Mutations in a minibinder against a Lactococcus Rgg/GadR/MutR family regulator

The target is an Rgg/GadR/MutR family transcriptional regulator from Lactococcus, or possibly one domain of it.

Target sequence: MIYKKYGEVFKKLRLQHHLLLSDFERVGLSKSTLSYFENGKSMISLDKLDLALQEMHTTFRSYMLMINNDEEDYWLSQFKEIEKAYFSNNQKNLQDIYMKNVKYDMEENQVIALSAKACYTKLSTDKIKYIENKLKSYQVWHSYEMYILVNTLEE

Starting binder, the first template: SLSPKEKKIFKELQRLVRKIQQDPDNIEKNLAELRKFVAENPDALSIFRRHLQSGDDPFIVPR

The two are predicted to dock like this:
């Protein structure tokens, strides 16, 4: 389930602090609501989660570090692999990243695939235009958009 | 850390990328300007890639 890791880490923290589900009723979380969250059946609101973490003297930052367990979002891990292969002149790895992603129709996979390909060959005019239209469409730019830009600047 | 020359290159990269984001209707022109700067300054792309990879400033343009 998409939210299973959030509940699993919360349960681990709660048990490490020797707390019962009922100990969180004072922050507005019923035992059943919290049990559903811990078992990955549902998510809880961010304000309730923040209050519950405060009961355990745990910052939201520390909670997110435990959730990630050093795992990154798929797009970030893929772009980091592209940059590593670029700096090591590993054309085979760039081609492998392209092939892995190009077969999926989702935008994320397509922009990752084209970013990898742009590092070892020239993109067709249609693919350059696709990248430009995507960059034009993004209203707020973060690392995701910057990786797309950086890897396609030599086009 | 970056040398004084590299800092100047990075600052110009930031300006050019910000221009692309803030003026999306002229993206082709503004991308061409950035691509020209990168072509004319051999270290620029490497500086840009390394900075993005480091995570020290993950939001290069809009602050």

All structures and outcomes here are computed predictions, not measurements, and real binding may differ.

1. With V17A and Q21N in helix 1, the binder's predicted association with the target deteriorates. V17 rests against target W141, M146 and L149, whereas alanine only grazes M146. N21 retains the contact with target W141, hydrogen bonds to its backbone and reaches V140. The binder also shifts, and the lost hydrophobic packing may outweigh the new contacts. The template is unchanged.

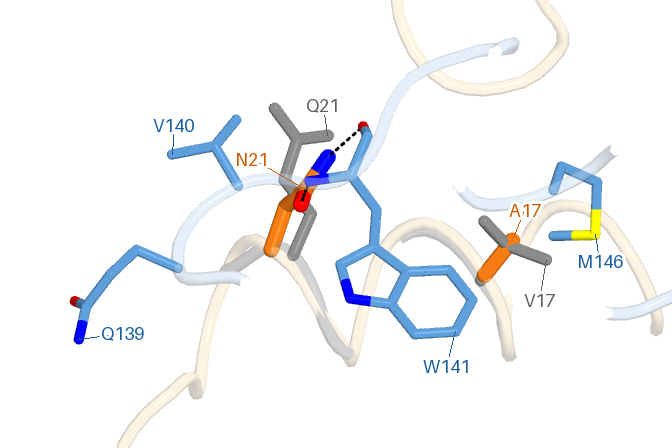
Q21N and V17A near target V140, W141 and M146, with the old binder laid onto the new pose, old side chains in gray, new ones in orange and target residues in blue. Throughout, dashed lines are the polar contacts of just the one model drawn; the description keeps to bonds found in a majority of the models.

2. Applied together, E28V in helix 2 and R49I in helix 3 are predicted to be detrimental to binding. Valine removes a negative charge near target E132. Isoleucine, however, cannot reproduce the salt bridge to target E83 or the hydrogen bond to N151 made by the arginine, which also lies against Y86, F87 and V150. This is a plausible cost, though the mutant cannot be placed reliably on the target. Neither mutation is kept.

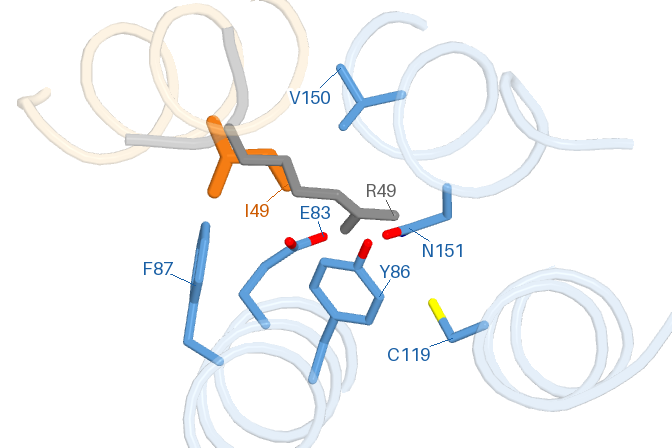
R49I among target E83, Y86, F87, V150 and N151.

3. In the mutant with P24A and L45W, predicted recognition of the target is far poorer. The binder's loop residue P24 only brushes target K136, while L45 in helix 3 meets target L153 and E154. No dependable complex emerges. Tryptophan may be too bulky here, or losing proline may loosen the loop, and the template stays.

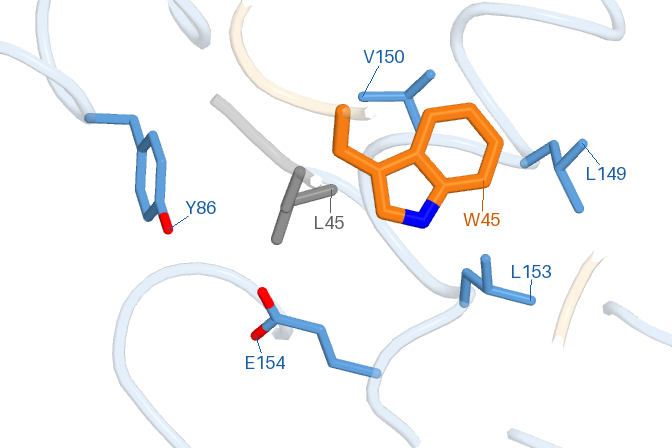
L45W with target Y86, V150, L153 and E154.

4. Carrying Q21M, R35Y, R49H and R50H, the binder is expected to bind far worse than the template. R35 in helix 2 normally forms a salt bridge with target E132 and hydrogen bonds to the backbone of T152 and L153. Binder R49 pairs with target E83, R50 touches target F87, and Q21 touches target W141. The mutant's placement is uncertain, but removing both salt bridges probably contributes. All four mutations are dropped.

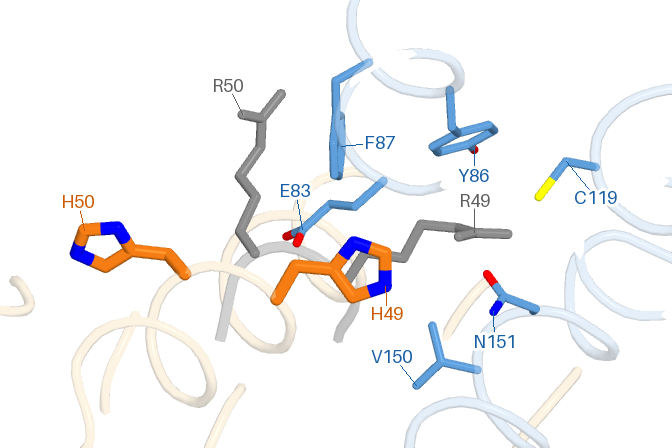
R49H and R50H beside target E83, Y86, F87 and N151.

5. Incorporating F48W in helix 3 leaves predicted affinity about the same. F48 sits against target V150, and the larger indole extends to M146 and L149 as well. This hydrophobic patch seems to have room for a bigger ring, but the extra contact brings no clear advantage. The template keeps F48.

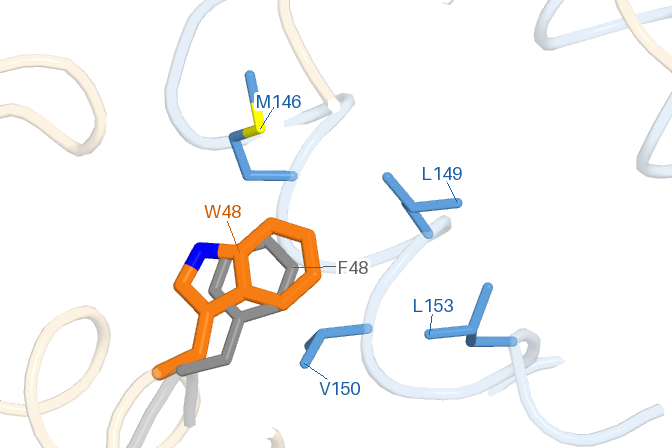
F48W with target M146, L149, V150 and L153.

6. With V38I and L52W, the modelled association deteriorates sharply. V38 in helix 2 hardly reaches target L153, whereas L52 in helix 3 nestles among target M146, Y147 and V150. Crowding by tryptophan is a reasonable suspicion, although there is no trustworthy arrangement to inspect and V38I may share the blame. The pair is discarded.

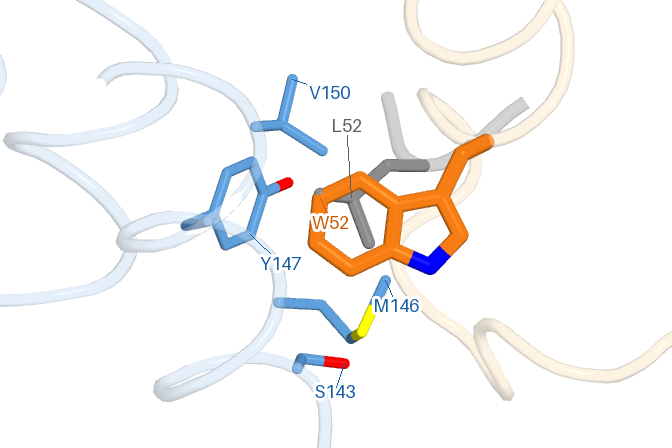
L52W with target S143, M146, Y147 and V150.

7. Applied to the binder's last residue, R63Q is predicted to be beneficial for binding. The mutation removes a positive charge from the tail, but neither arginine nor glutamine makes a consistent contact with the target here, so the contacts do not explain the gain. This mutant becomes the template.

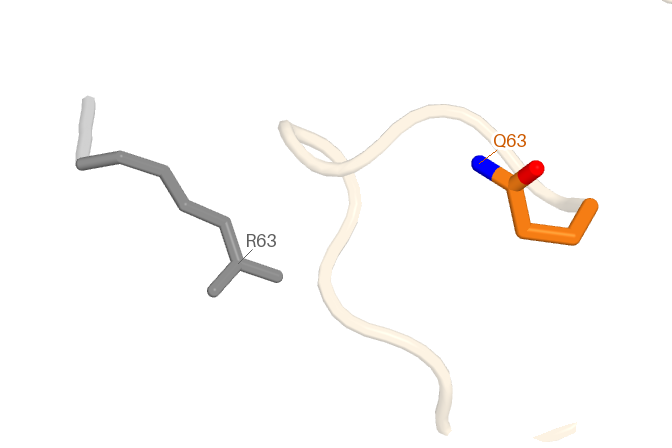
R63Q, with the old binder laid onto the new pose and no target residue close enough to draw.

8. In the mutant with I27F and D43S, computed recognition of the target is better. I27 in helix 2 touches target L135 and K136, and phenylalanine adds E132 and W141. Binder position 43, in helix 3, has no lasting contact before or after. Elsewhere, binder E28 trades a salt bridge with target K129 for one with K136 and no longer sits near the like charge of E132. The broad ring may fill this surface better, though its effect is not isolated. Both mutations join the template.

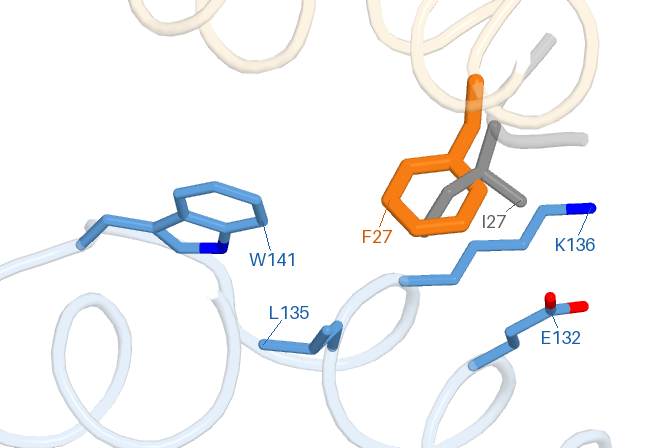
I27F with target E132, L135, K136 and W141.

9. Carrying F27M, R35V, R49M and L52W, the binder is predicted to bind far worse than the template. It gives up the ring beside target W141 and the arginines that pair with target E132 and E83, while again placing tryptophan at binder position 52. Any of these could matter, and no convincing complex is found. The template stands.

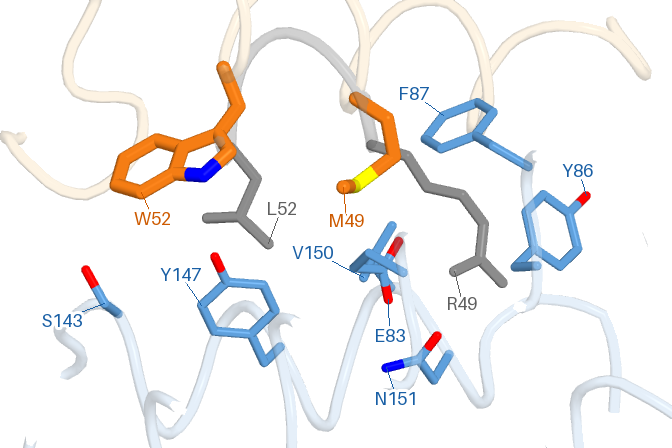
R49M and L52W near target E83, F87, Y147 and V150, with the mutant laid onto the template's pose.

10. Incorporating F48G, Q53M, G55E and D57A is expected to reduce affinity. F48 now covers target L149, V150 and L153, while glycine scarcely meets V150. In the binder's following loop, residue 53 moves from target E83 and F87 to M146, Y147 and V150. Binder position 55 remains without a stable contact, and A57 loses faint ones with target H142, S143 and M146. Methionine may not make up for the missing ring, and glycine may also weaken helix 3. None of these is carried forward.

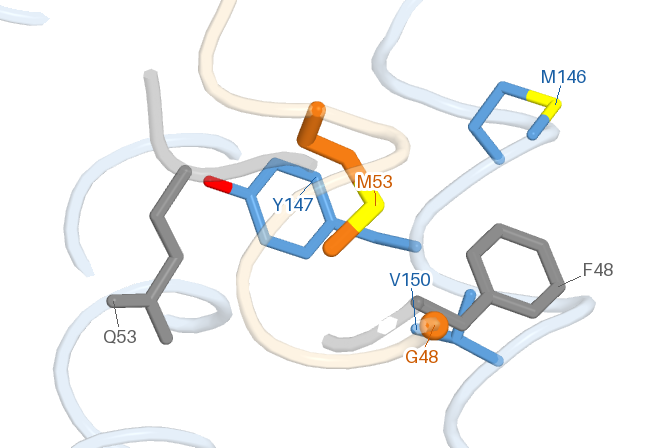
Q53M and F48G near target M146, Y147 and V150, with the old binder laid onto the new pose.

11. With F27Y alone, the predicted association deteriorates greatly. Tyrosine still meets target K136 and W141 but loses E132 and L135. Further along helix 2, binder L31 and L34 lose packing, and R35 loses its hydrogen bond to target T152. The only added group is a hydroxyl, which perhaps fits poorly or is costly to bury and so disturbs the helix's seating. F27 stays.

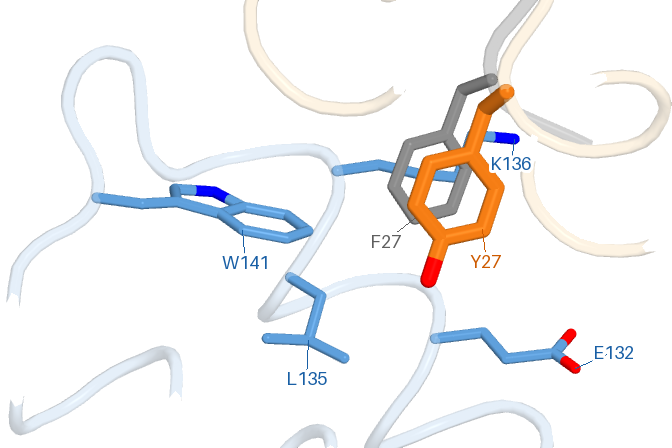
F27Y with target E132, L135, K136 and W141.

12. Applied by itself, R35T is predicted to be highly detrimental to binding. Arginine is long enough to pair with target E132 while donating hydrogen bonds to the backbone of T152 and L153. Short, uncharged threonine is unlikely to bridge these sites, and the mutant has no well-defined position on the target. This single change suggests that R35 is an anchor, and the template retains it.

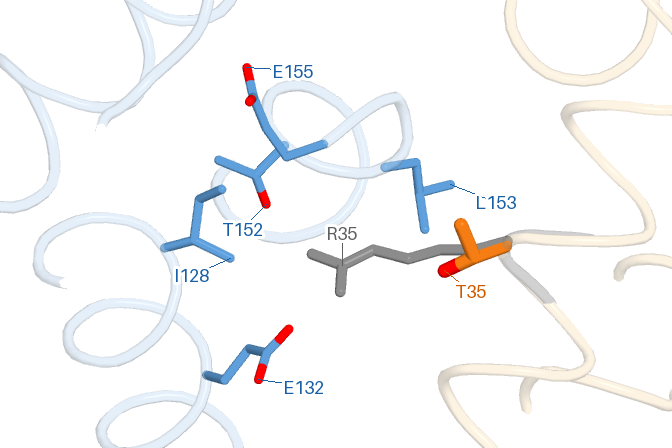
R35T near target E132, T152 and L153, with the mutant laid onto the template's pose.

13. In the mutant with R35K, F48N, L52F and G55Y, modelled recognition is far poorer. Lysine keeps the charge that suits target E132 but lacks arginine's broad array of hydrogen bond donors. Asparagine replaces the ring on the target's hydrophobic patch, phenylalanine adds bulk near target Y147, and tyrosine replaces a glycine with no regular contact. With four changes and no reliable structure, we cannot tell whether lysine alone would serve. The template is unchanged.

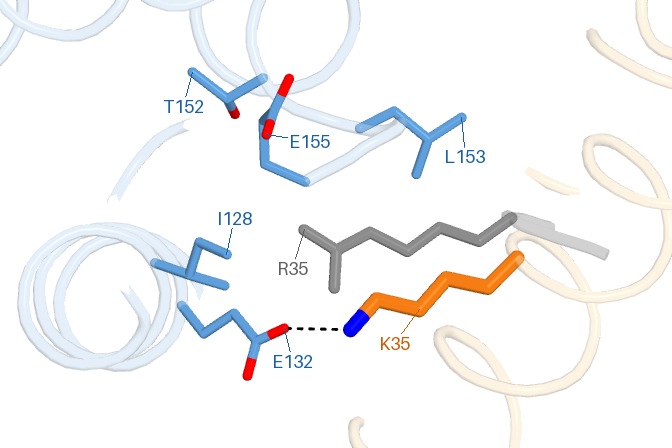
R35K with target E132, T152, L153 and E155.

14. Carrying Q21V, L34V, F48L and L52Y, the binder is expected to bind worse than the template. V21 still touches target W141, but the other positions lose partners. Binder residue 34 loses target L149, residue 48 loses target L149 and L153, and residue 52 loses target V150. Binder F27 also parts from target W141. Thinner hydrophobic coverage is a likely explanation, and the mutant is set aside.

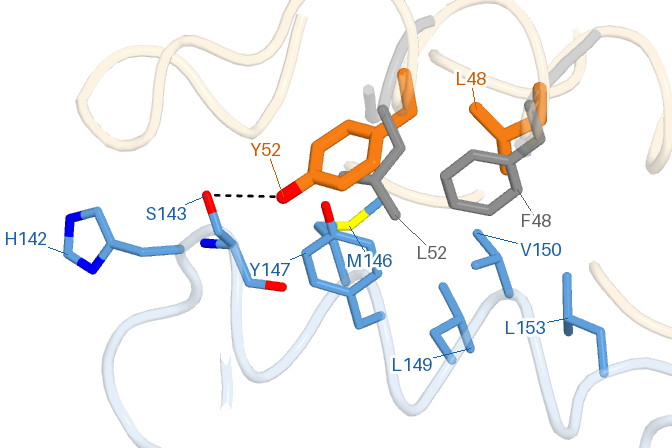
L52Y and F48L with target M146, Y147, L149, V150 and L153.

15. Incorporating V17S, I20L, L45N and D56P is predicted to boost affinity. In helix 1, S17 gives up most of valine's contact with target M146 and L149, while residue 20 switches from target W141 to L149, perhaps compensating. N45 loses target V150 and L153, keeps E154 and gains a hydrogen bond to Y86, suggesting that a small polar group suits this spot. P56, like the aspartate before it, has no steady partner. No single mutation can take the credit, and all four enter the template.

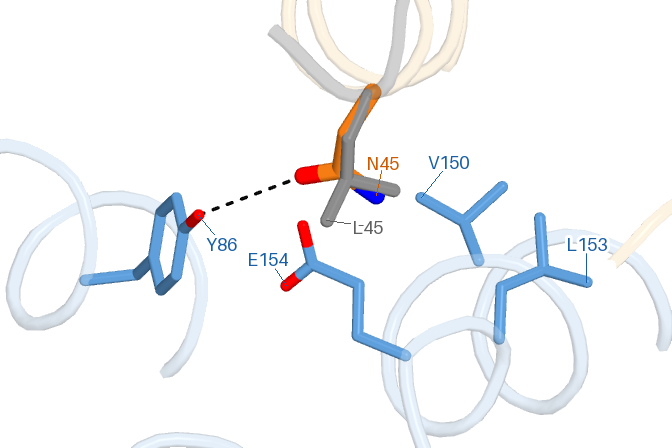
L45N with target Y86, V150, L153 and E154.

16. With R35L, F48V, R49V and Q63R, the computed association deteriorates severely. Leucine and valine cannot form the arginines' salt bridges to target E132 and E83, and V48 is much smaller than the ring spanning target M146, L149, V150 and L153. Q63, which now touches target V140, reverts to arginine. The complex cannot be modelled with confidence, probably because several supports go at once, and the template stays.

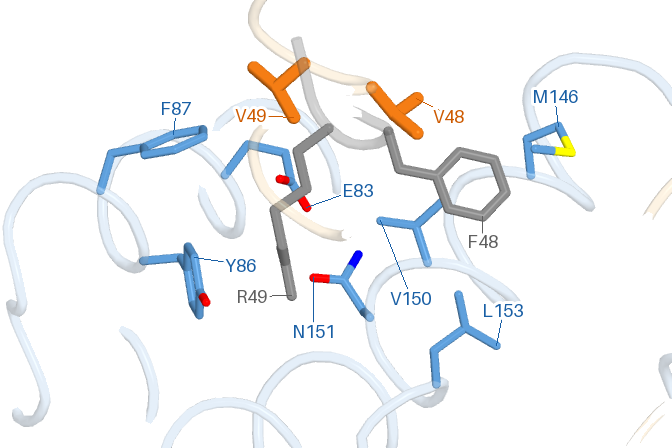
R49V and F48V near target E83, Y86, M146 and V150, with the mutant laid onto the template's pose.

The best design overall is mutant 15, which carries V17S, I20L, I27F, D43S, L45N, D56P and R63Q. It is predicted to bind far better than the starting binder, and its interface is modelled with confidence.

Final sequence: SLSPKEKKIFKELQRLSRKLQQDPDNFEKNLAELRKFVAENPSANSIFRRHLQSGPDPFIVPQ

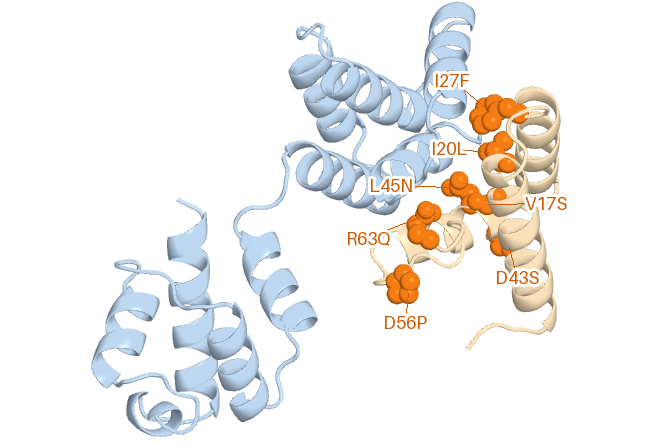
The whole final complex, with the target in pale blue, the binder in pale orange and side chains that differ from the start as orange spheres.

Against this target, the predictions favor a hydrophobic center flanked by two arginines. Binder L20, L34, F48 and L52 cover target M146, Y147, L149, V150 and L153. Binder position 48 suits a large aromatic, with tryptophan about as good as phenylalanine, while position 52 fares best as leucine, although its larger replacements always come with other changes. Binder R35 links target E132 to the backbone of T152 and L153, and binder R49 engages target E83 and N151. The evidence for R35 includes a single mutant, whereas that for R49 rests on combinations.

At the edges, the favored design has phenylalanine at binder position 27 against target L135, K136 and W141, glutamate at 28 pairing with target K136, and asparagine at 45 hydrogen bonding to target Y86. Glutamine is preferred to arginine at binder position 63, for no evident structural reason. The predictions argue against tyrosine at 27 and threonine at 35 and, less directly, against replacing R49, shrinking F48 or enlarging L52.